# A nanobody against a LysR family substrate-binding protein

Let's begin with a methionine. It sits in a loop just past a helix, a flexible, oily side chain with polar neighbours. It belongs to our target, the substrate-binding protein of a LysR family transcriptional regulator from Lactobacillus delbrueckii.

Here is the target: MQRYQYVLVVAEDSPLAQLDEIRIAQIKDTPLIMRHKHFLSRTSLDRLFAKTGFQPTKKLIVDNIDATLQLVRQGMGVSYLMDIAVENVPGIKAIPLVPSQRSYCYSSLGIRENFIPNEVQKQYLEILKKNQDLN

And here is the starting nanobody: QVQLQESGGGVVGPGGSLRLACAFSGRTSSILLVAWFRQTPGEERDFVAAIMWDDGSTSYGDFVEGRFTITRDNAKNTVNLQMNFLKPEDTADYYCAAAAPTPAGGYKSYWGQGTQVTVSS

This is the structural model for those sequences.
Amino acid sequence: MQRYQYVLVVAEDSPLAQLDEIRIAQIKDTPLIMRHKHFLSRTSLDRLFAKTGFQPTKKLIVDNIDATLQLVRQGMGVSYLMDIAVENVPGIKAIPLVPSQRSYCYSSLGIRENFIPNEVQKQYLEILKKNQDLN
Amino acid sequence: QVQLQESGGGVVGPGGSLRLACAFSGRTSSILLVAWFRQTPGEERDFVAAIMWDDGSTSYGDFVEGRFTITRDNAKNTVNLQMNFLKPEDTADYYCAAAAPTPAGGYKSYWGQGTQVTVSS
Repeated sequence: MQRYQYVLVVAEDSPLAQLDEIRIAQIKDTPLIMRHKHFLSRTSLDRLFAKTGFQPTKKLIVDNIDATLQLVRQGMGVSYLMDIAVENVPGIKAIPLVPSQRSYCYSSLGIRENFIPNEVQKQYLEILKKNQDLN
Repeated sequence: QVQLQESGGGVVGPGGSLRLACAFSGRTSSILLVAWFRQTPGEERDFVAAIMWDDGSTSYGDFVEGRFTITRDNAKNTVNLQMNFLKPEDTADYYCAAAAPTPAGGYKSYWGQGTQVTVSS
């Protein structure tokens, strides 16, 4: 069983990169780069919005993970991704949320979310495959 | 600090071409990154293309499939999106966005008003 954490990803030189942990409301003035509703990270993020009442007003919907990381690295905004998506990515720092706002994904065939289309499963498996190649 | 204005949208037949432009004004010398996005009614925006201001590197959404090209024109203070082999599914409002520094020491994205692209027979 492999556990992955959803984290905020920021440019390494962002003032936000100095924080040990962050509340979702602290990014209210920063563009939030979000994935489409079909992705696991998006489902987790929407649940966080519902739980906290936080409503992003400066959000950017980005489909392509590589384009998302490029935008974050260059200071377009912040994103919410699984920690494995940014492992060993230069110029990007993963910042955990405060404990009450943390969310996890477990890598087990019995835990896959069946509410998400096969496209989401494909994206998730590609991320895991890429990280396994780096190990 | 940075103002953006899109242009070049319009109506074109399938297989046609359009060239979108994003014009910048204000503190344009501090722009870090520009991106194009598109949105159809009733759906969320989709990422189309981005260009890095410093080194000129680009990134595209997978569905672009080599049909679109993002370029920068420093003399005109614009970023262009050349769109070839247009399909009805490319019909959307197209927006440009730029990341630029703020006086508070951070940065923010700046957006244009959008330009409509309609591909119809």

Every structure and binding outcome here is a computed prediction, with no affinity measurement behind it. Numbering runs sequentially along each chain, without an antibody scheme. Mutations are always in the nanobody, and target residues are marked as such. Each mutant is built on, and compared with, the best design so far, which we call the baseline.

## 1. A104S + S109A

We start in CDR3, adding one hydroxyl and removing another. The starting design has no reliable pose, so neither residue has known partners. The mutant ranks about the same, still without a settled pose, and we keep the original.

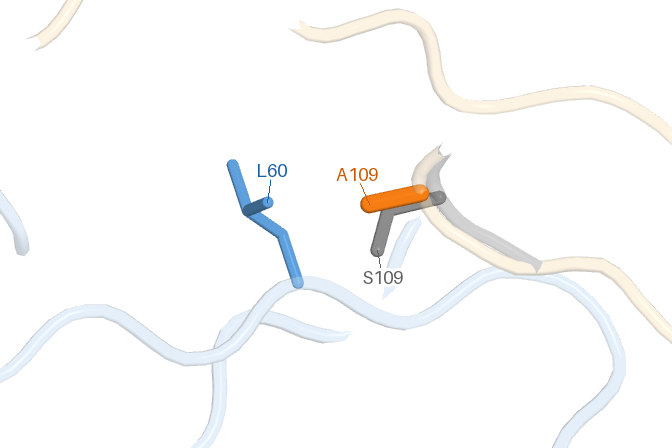
S109A near target L60, with the old binder overlaid on the new pose; old side chains are gray, new ones orange and target residues blue. Dashes in these pictures mark polar contacts in a single prediction; the description keeps to bonds found in a majority of the models.

## 2. L33A + Y107F

Next we shorten a CDR1 leucine and take the hydroxyl off a CDR3 tyrosine, neither with assignable contacts. Predicted binding is essentially unchanged. The placement stays uncertain, so we learn little about either position.

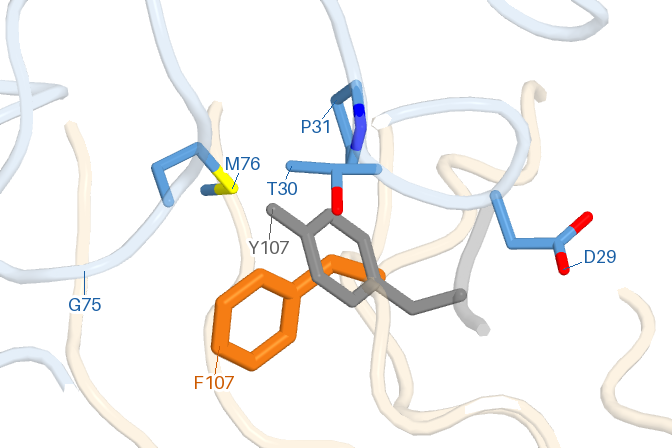
Y107F near target P31, G75 and M76, with the old binder overlaid on the new pose.

## 3. A50W

In CDR2, an alanine with no known partners becomes tryptophan. This mutant is predicted to bind far more tightly and becomes the baseline. A credible pose appears, with W50 lying against Q70 and L71 of the target helix. The broad indole probably supplies an anchoring surface that a methyl group cannot.

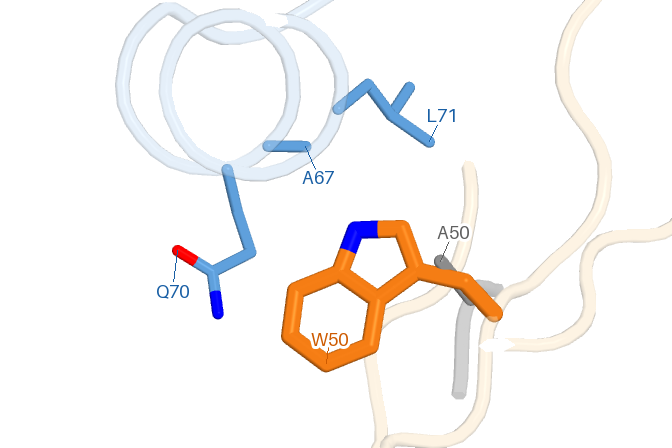
A50W with target A67, Q70 and L71.

## 4. L33F

With a pose in hand, we see CDR1's L33 resting on target L71, Q74 and M76. Make it phenylalanine, and the design underperforms in silico. F33 keeps those partners and adds target Q70, but W50 loses target L71, which framework F37 now touches. The larger ring may be displacing the anchor.

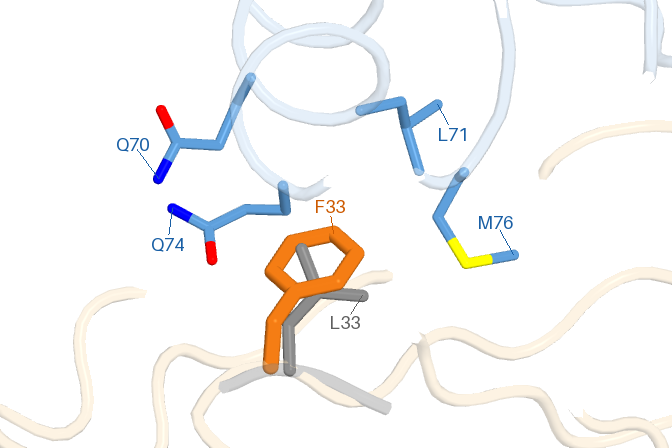
L33F with target Q70, L71, Q74 and M76.

## 5. S59L + A97Q

S59 in CDR2 grazes target N64 and A67, while A97 in CDR3 just reaches target M76. Enlarging both is predicted to impair binding severely. The pose becomes unreliable. Crowding is plausible, though we cannot say which mutation is responsible.

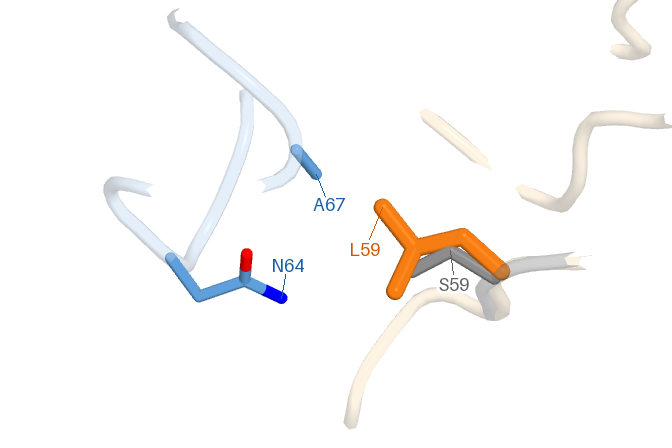
S59L near target N64 and A67, with the mutant overlaid on the earlier pose.

## 6. L33F + Y107L

Here phenylalanine again replaces the leucine on target L71, Q74 and M76, while leucine replaces Y107, which lies against target D13, Q74 and G75. The pair ranks worse. L107 retains only target Q74, A99 loses target M76, and W50 again gives up target L71. Since L33F alone shows a similar setback, Y107L need not be the cause.

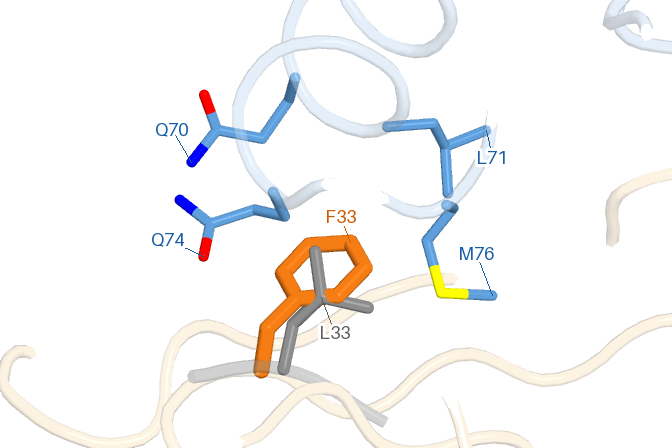
L33F, in the double mutant, with target Q70, L71, Q74 and M76.

## 7. L33Y

Now tyrosine takes the place of L33, beside target L71, Q74 and M76. The mutant is predicted to bind much more weakly, and no dependable pose remains. If phenylalanine is already bulky here, an added hydroxyl may worsen the fit and be costly to bury.

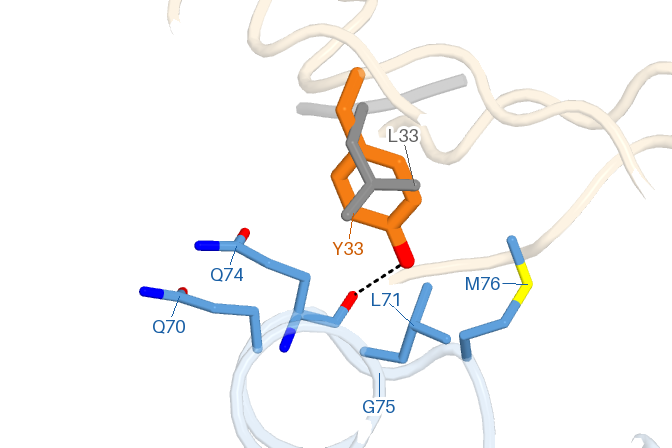
L33Y with target Q70, L71, Q74, G75 and M76.

## 8. M52V + A97R

M52 in CDR2 leans on target Q70 and Q74, and A97 brushes target M76. With valine and arginine in their places, the design ranks far worse. Its placement is no longer trustworthy. A long, charged side chain may fit poorly beside the target methionine, but the valine could also contribute.

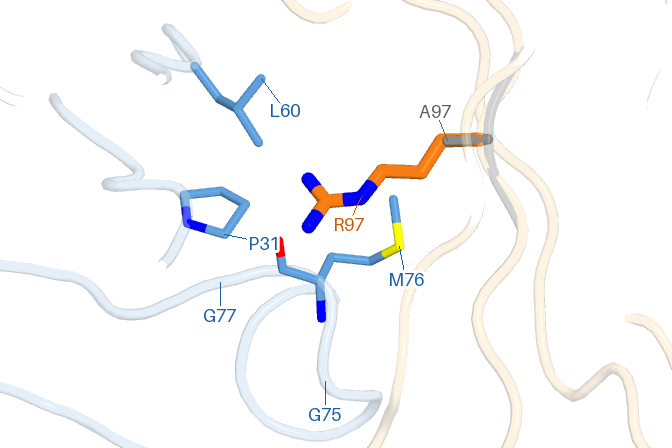
A97R near target P31, L60 and M76, with the mutant overlaid on the earlier pose.

## 9. L32R + M52A

L32 in CDR1 only skims target Q74, and M52 rests on target Q70 and Q74. Changing them to arginine and alanine produces a mutant that strongly outperforms the baseline in silico, so both go forward.

R32 packs and hydrogen-bonds with target Q74, while A52 hardly reaches target Q70. CDR3 resettles: A97 gains packing on target M76 and A99 on target G75, while Y107 leaves target Q74, and S109 and framework W111 leave target M76. Arginine's polar reach and the room freed by alanine may both help, but we cannot divide the credit.

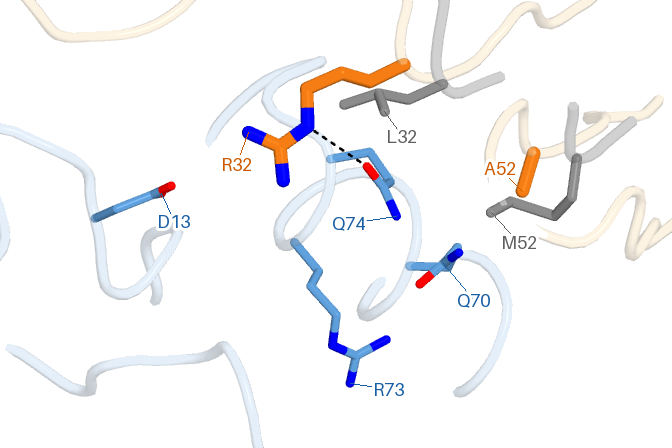
L32R + M52A with target D13, Q70, R73 and Q74.

## 10. Y107F + K108R

Y107 now sits against target A11, D13 and G75, hydrogen-bonding to the aspartate, while K108 grazes target G75. These conservative swaps leave the ranking about level, and the baseline stays. F107 contacts target D13, S14 and G75 without that bond, and R108 remains peripheral. The hydroxyl appears dispensable.

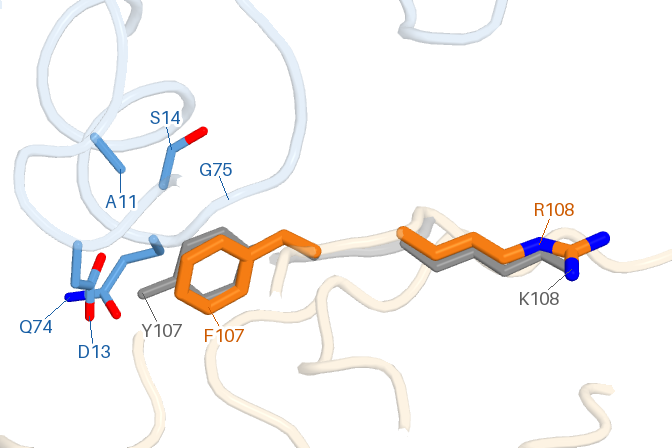
Y107F + K108R with target A11, D13, S14, Q74 and G75.

## 11. T28I

T28 in CDR1 has no lasting contact with the target. Isoleucine makes no real difference to predicted binding and is not kept. It finds no steady partner either, so its extra hydrophobic surface presumably goes unused.

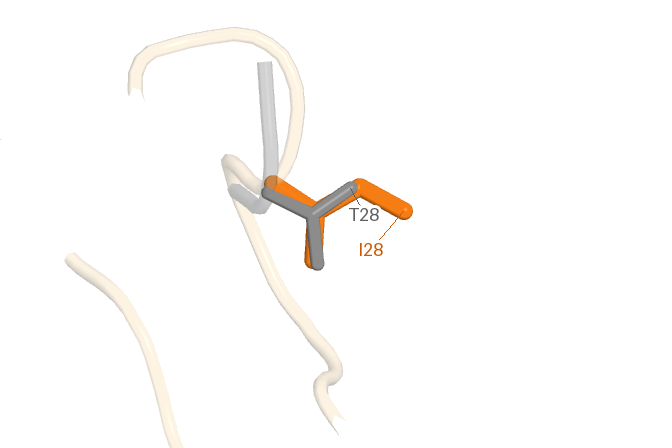
T28I, with no target residue close enough to draw.

## 12. W50I + Y107N

In this baseline, W50 covers target A67, Q70 and L71 and hydrogen-bonds to the backbone of that alanine. Y107 still meets target A11, D13 and G75. Replacing both aromatics sends the design far down the ranking. The pose dissolves into uncertainty. Isoleucine lacks both the indole's breadth and its NH donor, making it the likelier cause, although Y107N is not tested alone.

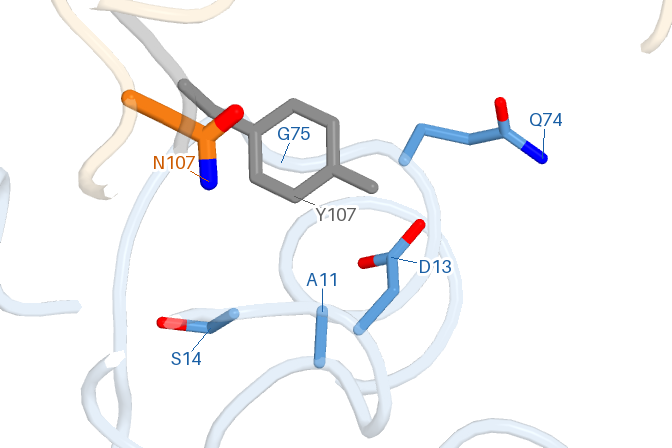
Y107N with target A11, D13, S14, Q74 and G75.

## 13. A97Y

A97 nestles against target M76, and this time we change it alone, to tyrosine. The mutant underperforms by a wide margin in silico.

Y97 still touches the methionine, as L33 now does, but the interface shifts. Framework E44 gains a salt bridge to target K59, and D62 a hydrogen bond to target N64. Meanwhile R32 loses its hydrogen bond to target Q74, and R45 leaves target K58 and L60. Position 97 seems to have little room, which would also fit the glutamine and arginine mutants.

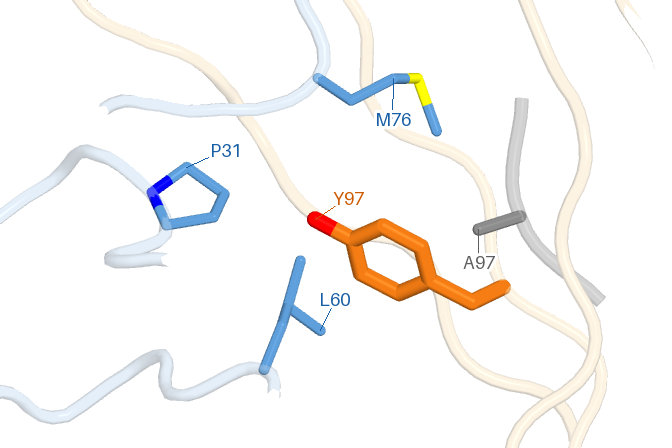
A97Y with target P31, L60 and M76.

## 14. G105L + Y107P

Within CDR3, G105 brushes target P15, and Y107 holds its contacts with target A11, D13 and G75. Leucine and proline together are predicted to improve binding, and this becomes our baseline.

L105 still only grazes target P15. P107 packs against target D13 and G75, but the tyrosine's hydrogen bond is gone, as is the one from R32 to target Q74. These changes don't explain the gain. Removing a glycine and adding a proline may stiffen the loop in a useful shape.

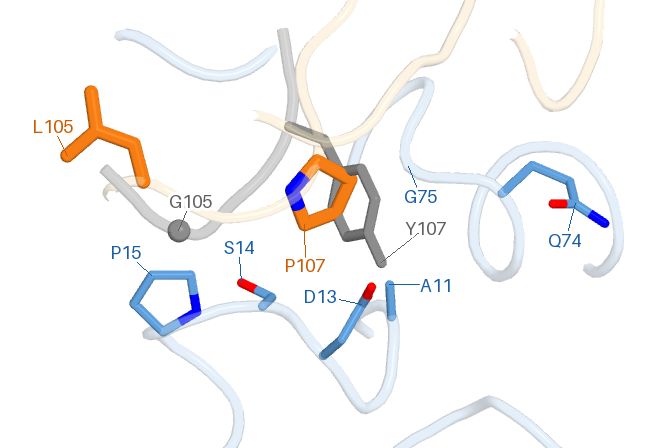
G105L + Y107P with target A11, D13, S14, P15, Q74 and G75.

## 15. S59F + S109T

S59 lightly touches target A67, and S109 is back against target M76. With phenylalanine and threonine, the design ranks worse. Yet F59 packs on target N64 and A67, T109 adds a hydrogen bond to the target M76 backbone, and framework D46 reaches target I61. The added contacts leave the decline unexplained.

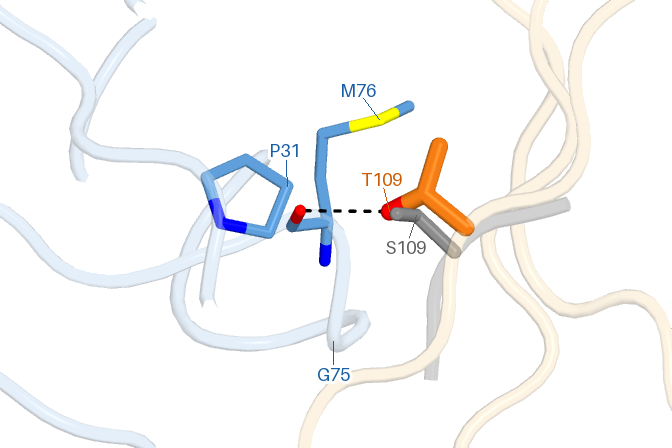
S109T with target P31, G75 and M76.

## 16. R32L + L105G

R32 now forms a salt bridge with target D13 and packs on target Q74, while L105 skims target P15. Returning both to their starting identities is predicted to weaken binding. L32 keeps the glutamine contact but cannot pair with the aspartate, which G105 only brushes. The lost charge pair is a plausible cause, as is a looser CDR3.

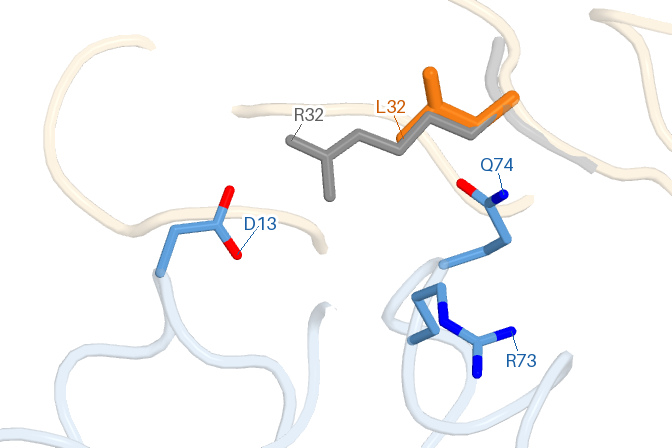
R32L with target D13, R73 and Q74.

## What this target wants

The best design overall is mutant 14, carrying L32R + A50W + M52A + G105L + Y107P. It has a confidently modelled interface and ranks far better than the start.

Its sequence is: QVQLQESGGGVVGPGGSLRLACAFSGRTSSIRLVAWFRQTPGEERDFVAWIAWDDGSTSYGDFVEGRFTITRDNAKNTVNLQMNFLKPEDTADYYCAAAAPTPALGPKSYWGQGTQVTVSS

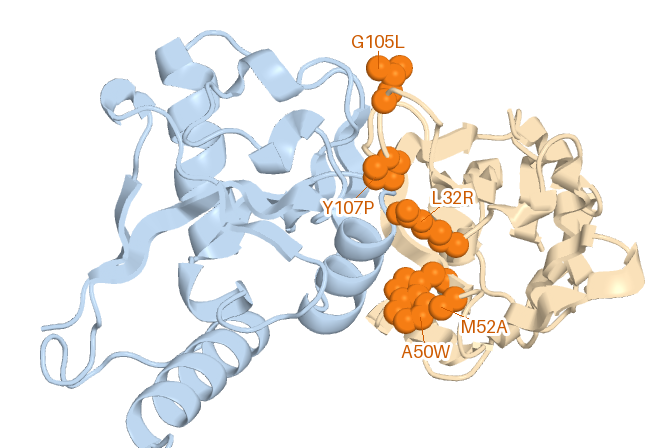
The final complex, with the target pale blue, the binder pale orange and side chains that differ from the start as orange spheres.

On the target helix, the predictions favor tryptophan at position 50, covering target A67, Q70 and L71 and donating a backbone hydrogen bond. Beside it they favor leucine at 33. Arginine at 32, which reaches target D13 and Q74, is favored in combination with alanine at 52.

Around target M76, the modelled interface uses small side chains: A97, A99 and S109. Proline at 107 sits against target D13 and G75, and its support comes jointly with leucine at 105.

The unchanged framework supplies the rest. R45 and F47 make backbone hydrogen bonds with I61 in the target strand, F37 and W111 pack on target L60, and E44 pairs with target R42. R45 also lies near the like-charged target K58, a possible weak spot that no mutation probes.

The predictions argue against aromatics at 33, bulk at 97 and giving up W50. Larger residues at 59 appear only in double mutants that rank worse, so that warning is tentative. Above all, they favor a snug fit around the helix and its methionine, because extra contacts alone do not ensure a better design.